The target is the crAss001_48 related protein of Streptococcus equi, possibly a single domain of it.

Target sequence (residues cited without a prefix): MMFKKRIKDGKNHAIITGGAGYKTEDNKMKPHQKRFVEEYRQLTQRLSKLDKMLKKYAQGTLGFEPDCPIRLLQEQRRVMSEYVDILEARAKFEGVDLE

Starting antibody Fv (heavy chain H: and light chain L:, each numbered sequentially): VH: EVKLHQSGAELVNPGASVKISCKAPGYDVSKNALEWVKQRPGHGLEWIGEINLNTGYTNYNEKFKDKATFTADTSSNTAYMQLSSLTSDDSAVYYCAKDRIRYWGQGTTVTVSS VL: DIELTQSPSSMYASLGERVTITCKASQDGNYYRNWFQQKPGKSPKTLIYHTAVLMDGVPSRFSGSGSGQDYSLIISSLEFEDMGIYYCLQGHGRTYTFGGGTKLELK

Co-folded model of the target and the binder:
């Protein structure tokens, strides 16, 4: 993982302030890192939607009956949460800012 | 950082029940599960189970499924564990923990009188 | 259920010494793995989660590693404040199992 040592300090959010010493094109995230951040963003967004639906179900305020057992959807939520946890751990090792 | 605040120590009679509370800080959609852990002197740590504070989903260690019952009050971010039919073996410190057992409450000592 | 065998159950070590505590699971796999420190009369404090990720505020002399069924907590240079009982944890499926603990005492 040679790339994470080049970007480990989170320079992807650094602000360009001018001058030759502040050129940041090499400080931008690599394409695979951009895909990683987008994966995380999409996963957290989908987890949030699933969580809101499950909360409404538990409160009796969901406007429809899910097509599958609620226990299975609760398990899906648990697995998605674990995946988020793994991506956050990877980001720390790879020096990627997940903002 | 996560601060978990548990209810105070309990001294109870054998055969009774006790209910322990754990107040968790604000909602985090990815990290809203709360775990319960038992510690007896000389017996180490035992995972009792978990509850999702948002959805009420519970998952119990088989060893504790007839002993412990989890509930939650989502509006106050408070989880509860009820221990039933208390015996001397239930005398322990009980912890709540959060985010896949990364953050710990201060513990609640339960003493079942002899 | 999975069993964790933590070694040693107790040990003596000198200040500045490198300390290694190990945990062995009864099954192979990629599992969630934590290390905790507990001081007398206090709740456990998480040092490491996911095998090797250091919790914020934990000194860099602590590290973790794992391979197959074995994983370890390492203290590169023991300090007086590191005395206490150390526990490992492994999550597998929907359950968690703790190791039996390692009491670390000053020689």
């Amino acid at each position: 993982m040679m790339f994470k040592k080049r970007i480990k300090d989170g320079k992807n959010h650094a602000i360009i302030t001018g001058g030759a010493g502040y050129k940041t094109e090499d400080n931008k995230m690599k394409p695979h890192q951009k895909r990683f951040v987008e994966e995380y963003r999409q996963l957290t967004q989908r987890l949030s939607k699933l969580d809101k639906m499950l909360k409404k179900y538990a409160q009796g305020t969901l406007g429809f009956e899910p097509d599958c057992p609620i226990r299975l959807l609760q398990e899906q939520r648990r697995v998605m949460s674990e995946y988020v946890d793994i991506l956050e751990a990877r980001a720390k090792f790879e020096g990627v800012d997940l903002e | 950082e996560v601060k978990l605040h548990q209810s105070g120590a309990e001294l109870v009679n054998p055969g009774a029940s006790v209910k322990i509370s754990c107040k968790a800080p604000g909602y985090d959609v990815s990290k809203n599960a709360l775990e319960w852990v038992k510690q007896r002197p000389g017996h180490g740590l035992e995972w009792i189970g978990e509850i999702n504070l948002n959805t009420g989903y519970t998952n119990y260690n088989e060893k504790f499924k007839d002993k412990a019952t989890f509930t939650a009050d989502t509006s106050s971010n408070t989880a509860y564990m009820q221990l039933s039919s208390l015996t001397s073996d239930d005398s322990a410190v009980y912890y709540c923990a959060k985010d896949r057992i990364r953050y710990w409450g201060q513990g609640t000592t339960v003493t079942v009188s002899s | 259920d999975i069993e964790l065998t933590q070694s040693p159950s107790s040990m003596y070590a000198s200040l500045g010494e490198r300390v290694t505590i190990t945990c062995k699971a009864s099954q192979d796999g990629n599992y969630y793995r934590n290390w905790f420190q507990q001081k007398p009369g206090k709740s456990p404090k998480t040092l490491i989660y996911h095998t090797a990720v250091l919790m914020d505020g934990v000194p860099s002399r602590f590290s973790g590693s794992g391979s197959g069924q074995d994983y370890s907590l390492i203290i590169s240079s023991l300090e007086f404040e590191d005395m206490g009982i150390y526990y490992c944890l492994q999550g597998h499926g929907r359950t968690y199992t703790f190791g039996g603990g390692t009491k670390l005492e000053l020689k």

All structures and effects are computed rather than measured, each effect by comparing predicted interfaces.

The first candidate is H:Y57W + L:Y49F. H:Tyr57 rests against Arg71 and Gln74 and hydrogen-bonds to Glu75, while L:Tyr49 hydrogen-bonds to Lys92. Predicted binding is far weaker, and the starting design stays. No reliable pose emerges; lost hydroxyls or the bulkier tryptophan could be responsible.

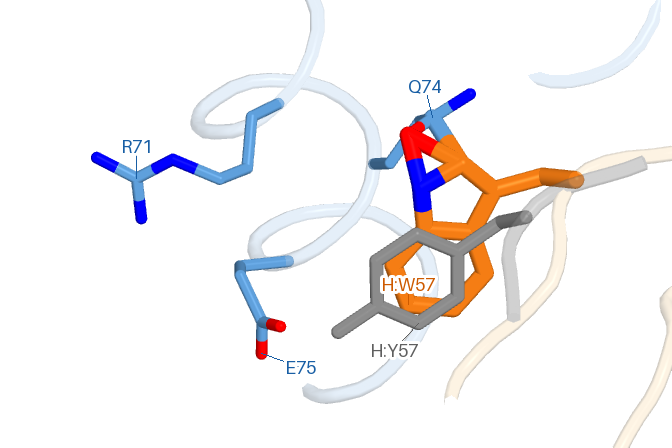
H:Y57W beside Arg71, Gln74 and Glu75, with the old side chain gray, the new one orange and target residues blue. Only one of the repeated predictions is pictured each time, with dashes for its possible hydrogen bonds; the discussion ignores those that don't recur across predictions.

H:N52Y + H:T55D replaces an asparagine that grazes Arg77 and a threonine lying against Leu54. This candidate is predicted to bind more tightly and becomes the best design so far. In a shifted pose, H:Tyr52 packs against Arg77, while H:Asp55 keeps the Leu54 contact, hydrogen-bonds to Gln74 and forms a salt bridge with Arg77. Surrounding the arginine with a ring and a carboxylate probably outweighs the hydrogen bonds lost elsewhere, including those to Glu75 and Lys92.

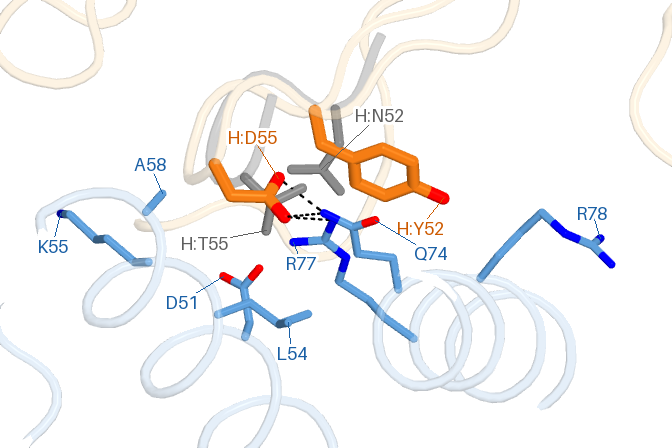
H:N52Y + H:T55D with Leu54, Gln74 and Arg77.

H:D55T + L:Y31H withdraws that aspartate from Leu54, Gln74 and Arg77 and changes a tyrosine with no lasting target contact. Predicted binding is much weaker. The complex cannot be placed with confidence, plausibly because threonine cannot supply the salt bridge.

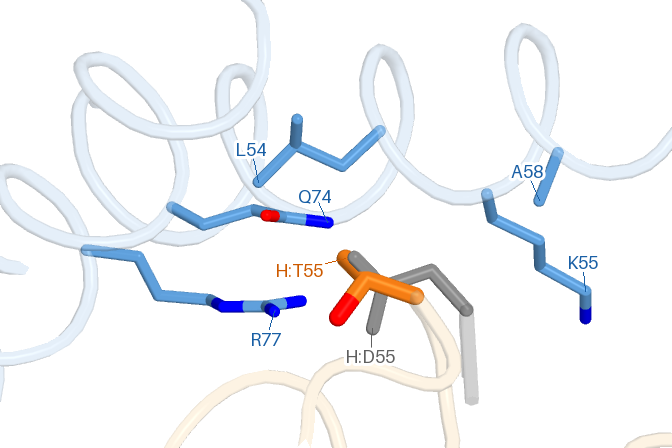
H:D55T overlaid on the earlier pose, near Leu54, Gln74 and Arg77.

In H:Y57D + H:R100F, the outgoing tyrosine touches Gln74 and the arginine lies against Glu82 and Asp85. The candidate is predicted to bind far more weakly. Its pose is uncertain, but losing an aromatic surface and taking a positive charge away from two acids could both be costly.

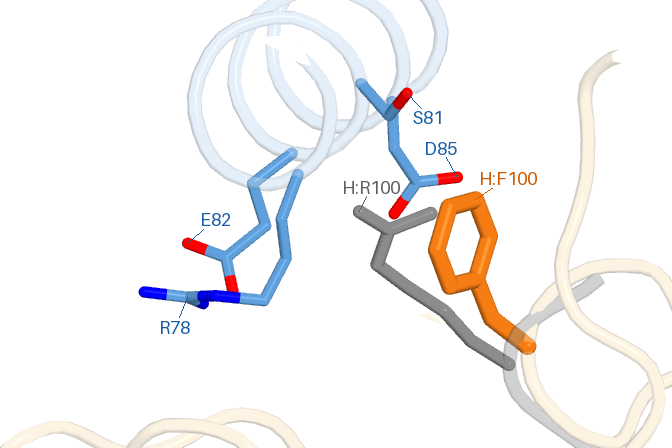
H:R100F overlaid on the earlier pose, near Glu82 and Asp85.

H:N54K + L:A52F alters H:Asn54, which hydrogen-bonds to Asp51 and touches Lys55, and L:Ala52, which contacts Phe93. The result is far weaker predicted binding. H:Lys54 forms a salt bridge with Asp51 and L:Phe52 still meets Phe93, but the pose moves and H:Arg102 loses its salt bridge to Asp85. The larger side chains may push the binder out of position.

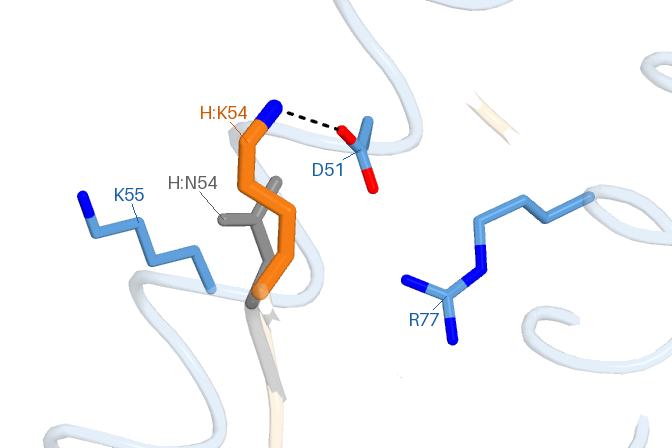
H:N54K with Asp51, Lys55 and Arg77.

H:Y52R + H:Y57R exchanges the tyrosines lying against Arg77 and Gln74, respectively. Predicted binding is again much weaker. No dependable pose is found, and repulsion from Arg71, Arg77 and Arg78 is a likely cause.

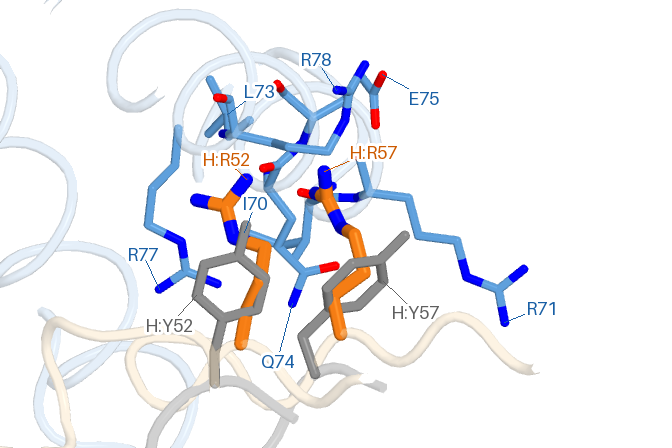
H:Y52R + H:Y57R overlaid on the earlier pose, near Arg71, Gln74, Arg77 and Arg78.

H:N54D + L:Y31V changes the asparagine that contacts Asp51 and Lys55, along with a tyrosine that has no steady partner. This pair is predicted to bind much more weakly. The pose is unresolved, though an aspartate here would probably repel Asp51 and could no longer donate a hydrogen bond to it.

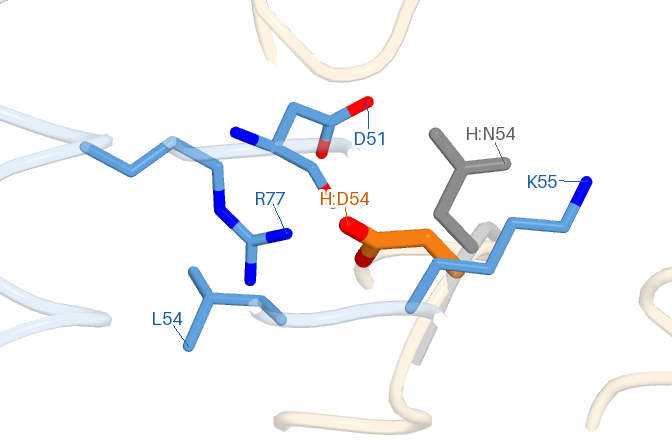
H:N54D overlaid on the earlier pose, near Asp51 and Lys55.

H:Y52D + H:D55T removes both the ring against Arg77 and the carboxylate bonded to Gln74 and Arg77. Predicted binding is weaker. The pose shifts, H:Asp52 takes over the Arg77 salt bridge, and H:Thr55 touches only Leu54. The relocated charge sits close to Asp51, which may make it an incomplete substitute.

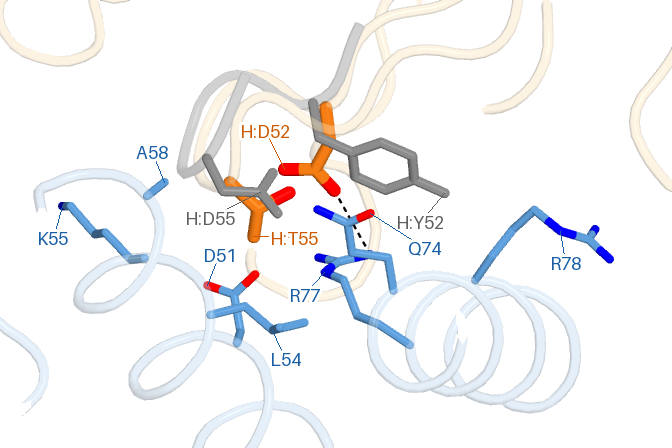
H:Y52D + H:D55T with Asp51, Leu54, Gln74 and Arg77.

H:S30T + H:N54S replaces a serine that brushes Asp51 and the asparagine contacting Asp51 and Lys55. Predicted binding is stronger, making this the best design so far. With the pose adjusted, H:Thr30 packs against Thr44 and Leu47, and H:Ser54 hydrogen-bonds to both Asp51 and Arg77. A small hydroxyl that both donates and accepts seems suited to these opposite charges, although either swap could account for the gain.

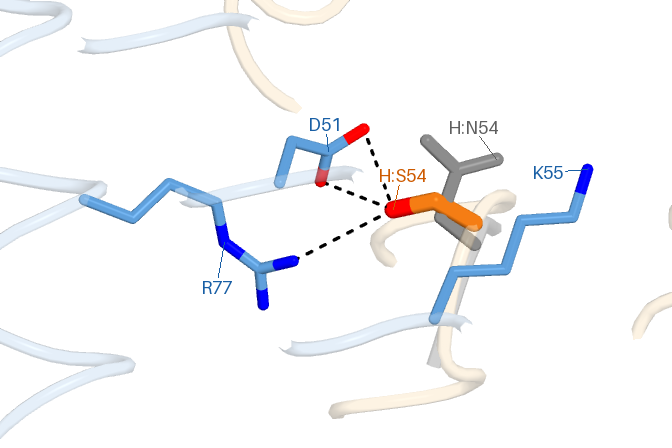
H:N54S with Asp51, Lys55 and Arg77.

H:S54N + H:D55T reverts the serine linking Asp51 with Arg77 and the aspartate engaging Leu54, Gln74 and Arg77. The candidate is predicted to bind far more weakly. H:Asn54 returns to Asp51 and Lys55, and H:Thr55 retains only Leu54. Neither bonds to Arg77, which likely explains the drop.

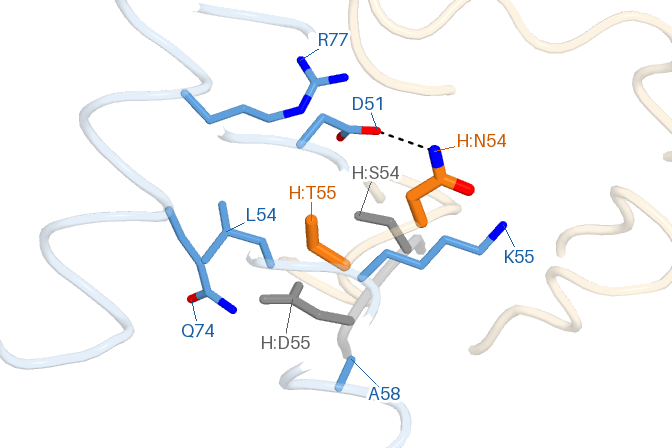
H:S54N + H:D55T with Asp51, Leu54, Lys55 and Arg77.

H:S54Y + H:R100Y changes the same serine and an arginine that hydrogen-bonds to Ser81, touches Glu82 and forms a salt bridge with Asp85. Predicted binding is much weaker. H:Tyr54 lies against Asp51 and Arg77 without hydrogen bonds; H:Tyr100 touches Glu82 and Asp85 and bonds to the Glu82 backbone. Ring packing appears a poor replacement for the original bonds to these charged residues.

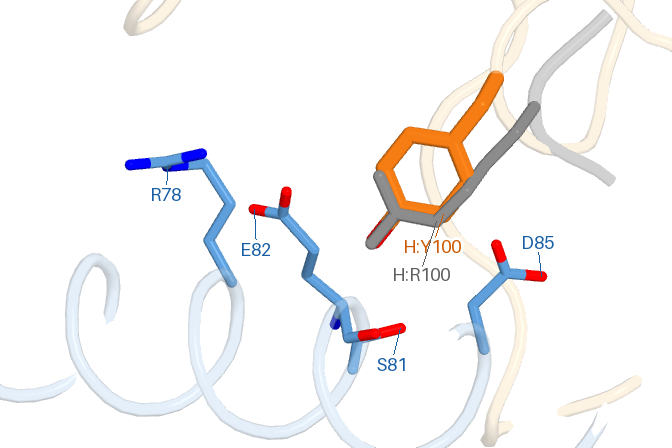
H:R100Y with Ser81, Glu82 and Asp85.

In L:Y32L + L:D56N, the tyrosine rests on Glu82 and the aspartate forms a salt bridge with Lys92. Predicted binding is essentially unchanged, and the swaps are not kept. L:Leu32 only skims Asp85 and L:Asn56 has no stable partner, suggesting that the two lost contacts contribute little.

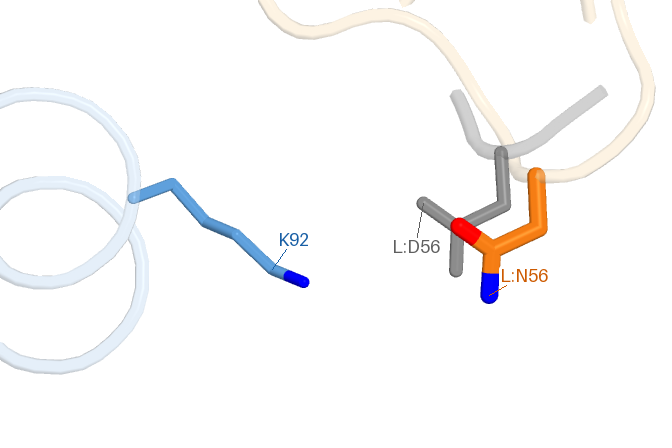
L:D56N with Lys92.

H:T30D + L:Y49A replaces the threonine against Thr44 and Leu47 and a tyrosine now only just reaching Lys92. This candidate is predicted to bind more weakly. H:Asp30 keeps Leu47 and gains a backbone hydrogen bond to Ser81, but lies near Asp51, where repulsion is plausible. L:Ala49 makes no lasting contact.

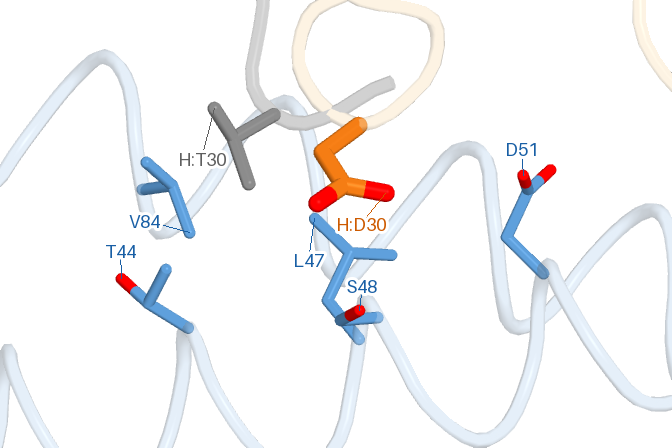
H:T30D with Thr44, Leu47 and Asp51.

H:S54A + H:D55A trims the two side chains that together engage Asp51, Leu54, Gln74 and Arg77. Far weaker binding is predicted. No trustworthy pose results. Alanine is small but cannot hydrogen-bond through its side chain, so the polar groups probably matter at one or both positions.

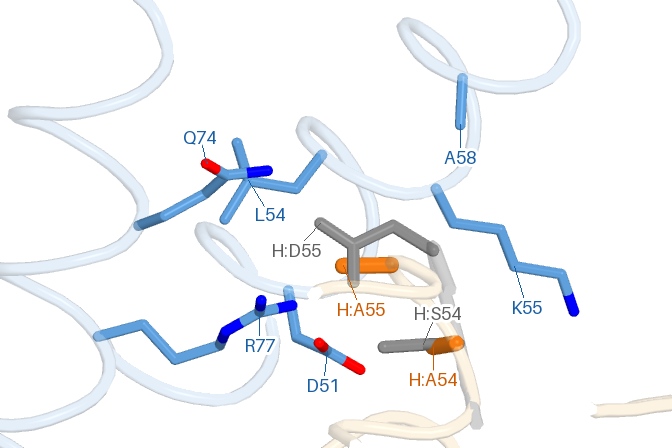
H:S54A + H:D55A overlaid on the earlier pose, near Asp51, Gln74 and Arg77.

H:Y52D + H:Y57G removes one ring from Arg77 and another from Arg71 and Gln74. Predicted binding is much weaker. The placement is unreliable; lost packing and a more flexible CDR-H2 loop are possible reasons.

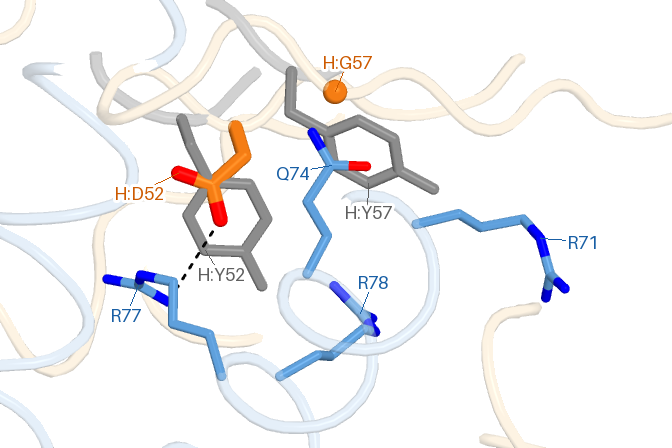
H:Y52D + H:Y57G with Arg71, Gln74 and Arg77.

H:V29K + L:R33L changes a valine lying against Asp51 and Arg77 and an arginine with no steady target contact. The candidate is predicted to bind more tightly and is now the best design so far. H:Lys29 forms a salt bridge with Glu99, while L:Leu33 stays off the target. H:Thr30 trades Thr44 and Leu47 for a backbone hydrogen bond to Ser81, and H:Lys31 settles against Leu47 and Asp51. The new charge pair and rearranged CDR-H1 probably help, though an indirect effect of L:R33L cannot be excluded.

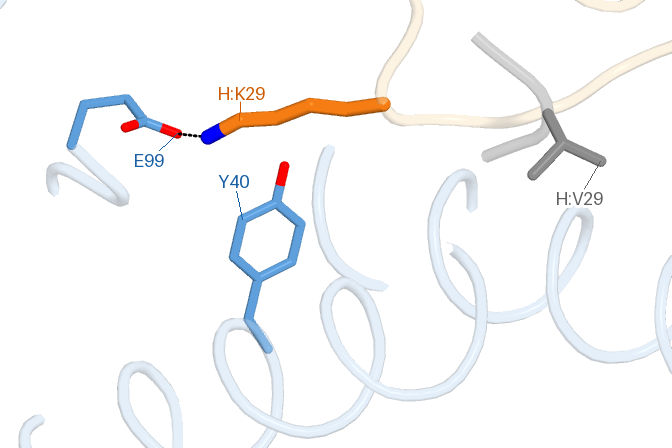
H:V29K with Tyr40 and Glu99, the previous binder overlaid on the new pose.

H:T30S + H:N32I alters the threonine whose backbone bonds to Ser81 and an asparagine that lightly touches the same residue. Predicted binding is weaker. H:Ser30 has no persistent contact, H:Ile32 merely grazes Ser81, and H:Lys31 loses its packing against Asp51. The original pair may hold the loop in a better shape.

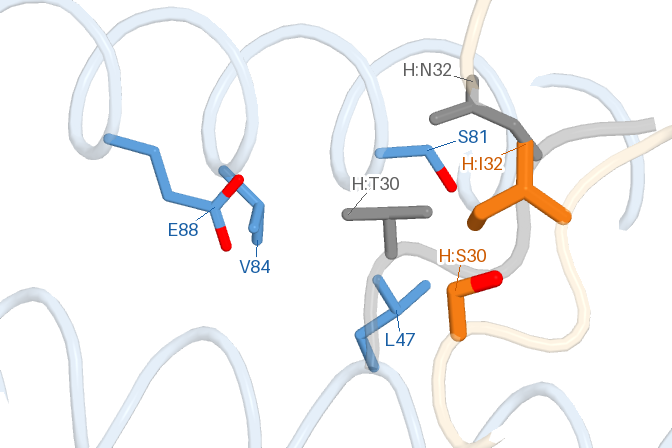
H:T30S + H:N32I with Leu47 and Ser81.

In H:Y57D + L:R94Y, the tyrosine hydrogen-bonds to Arg71 and packs against it and Gln74; the arginine touches Arg78, close to the like charges of Arg71 and Arg78. This candidate is predicted to bind far more weakly. H:Asp57 keeps only Gln74, L:Tyr94 scarcely reaches Arg78, and H:Thr30 loses its Ser81 bond. Lost packing apparently outweighs any relief from repulsion.

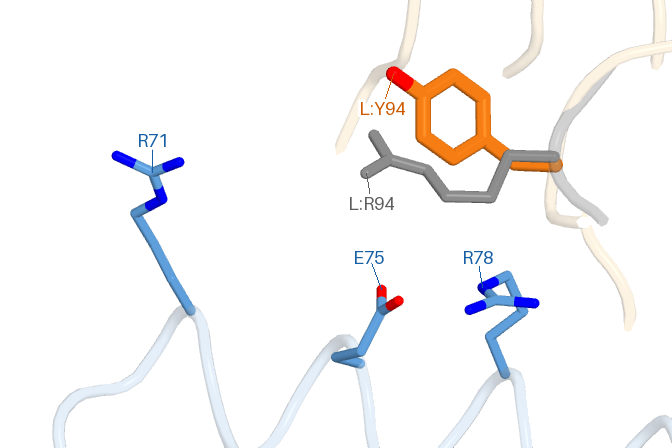
L:R94Y with Arg71, Glu75 and Arg78.

The overall best design carries H:V29K + H:S30T + H:N52Y + H:N54S + H:T55D + L:R33L. It has a confidently modelled interface and is predicted to bind far more tightly than the starting Fv.

Final sequence: VH: EVKLHQSGAELVNPGASVKISCKAPGYDKTKNALEWVKQRPGHGLEWIGEIYLSDGYTNYNEKFKDKATFTADTSSNTAYMQLSSLTSDDSAVYYCAKDRIRYWGQGTTVTVSS VL: DIELTQSPSSMYASLGERVTITCKASQDGNYYLNWFQQKPGKSPKTLIYHTAVLMDGVPSRFSGSGSGQDYSLIISSLEFEDMGIYYCLQGHGRTYTFGGGTKLELK

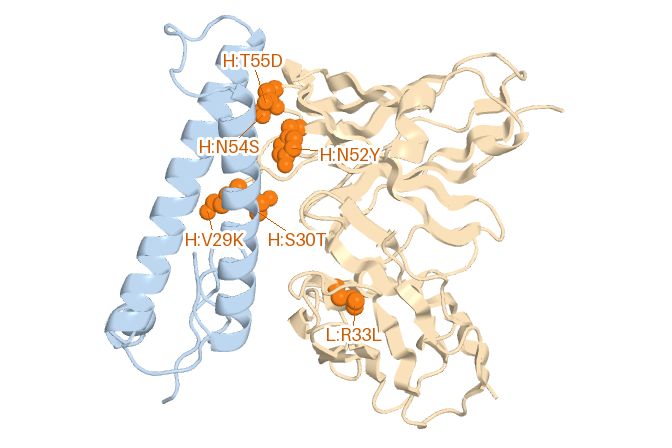
The whole final complex, with the target pale blue, the binder pale orange and side chains that differ from the start as orange spheres.

Because every candidate pairs two swaps, individual preferences remain inferences. The predictions chiefly favor a CDR-H2 built around Arg77: tyrosine at H:52 to pack against it, serine at H:54 to link it with Asp51, and aspartate at H:55 to pair with it and bond to Gln74. They also favor tyrosine at H:57 against Arg71 and Gln74, and threonine at H:30, whose backbone meets Ser81. Positive side chains suit the target's acids, with H:Lys29 at Glu99, H:Lys31 at Asp51, and H:Arg100 at Glu82 and Asp85. On the light chain, L:His50 bonds to Asp85, and the small nonpolar L:Ala52 and L:Val53 cover Phe93, while the salt bridge to Lys92 appears dispensable.

The predictions argue against acids near Asp51 (H:30, H:52 and H:54), bulk at H:54, arginines in place of the CDR-H2 tyrosines, aromatics in place of H:Arg100, and giving up H:Asp55 or H:Tyr57.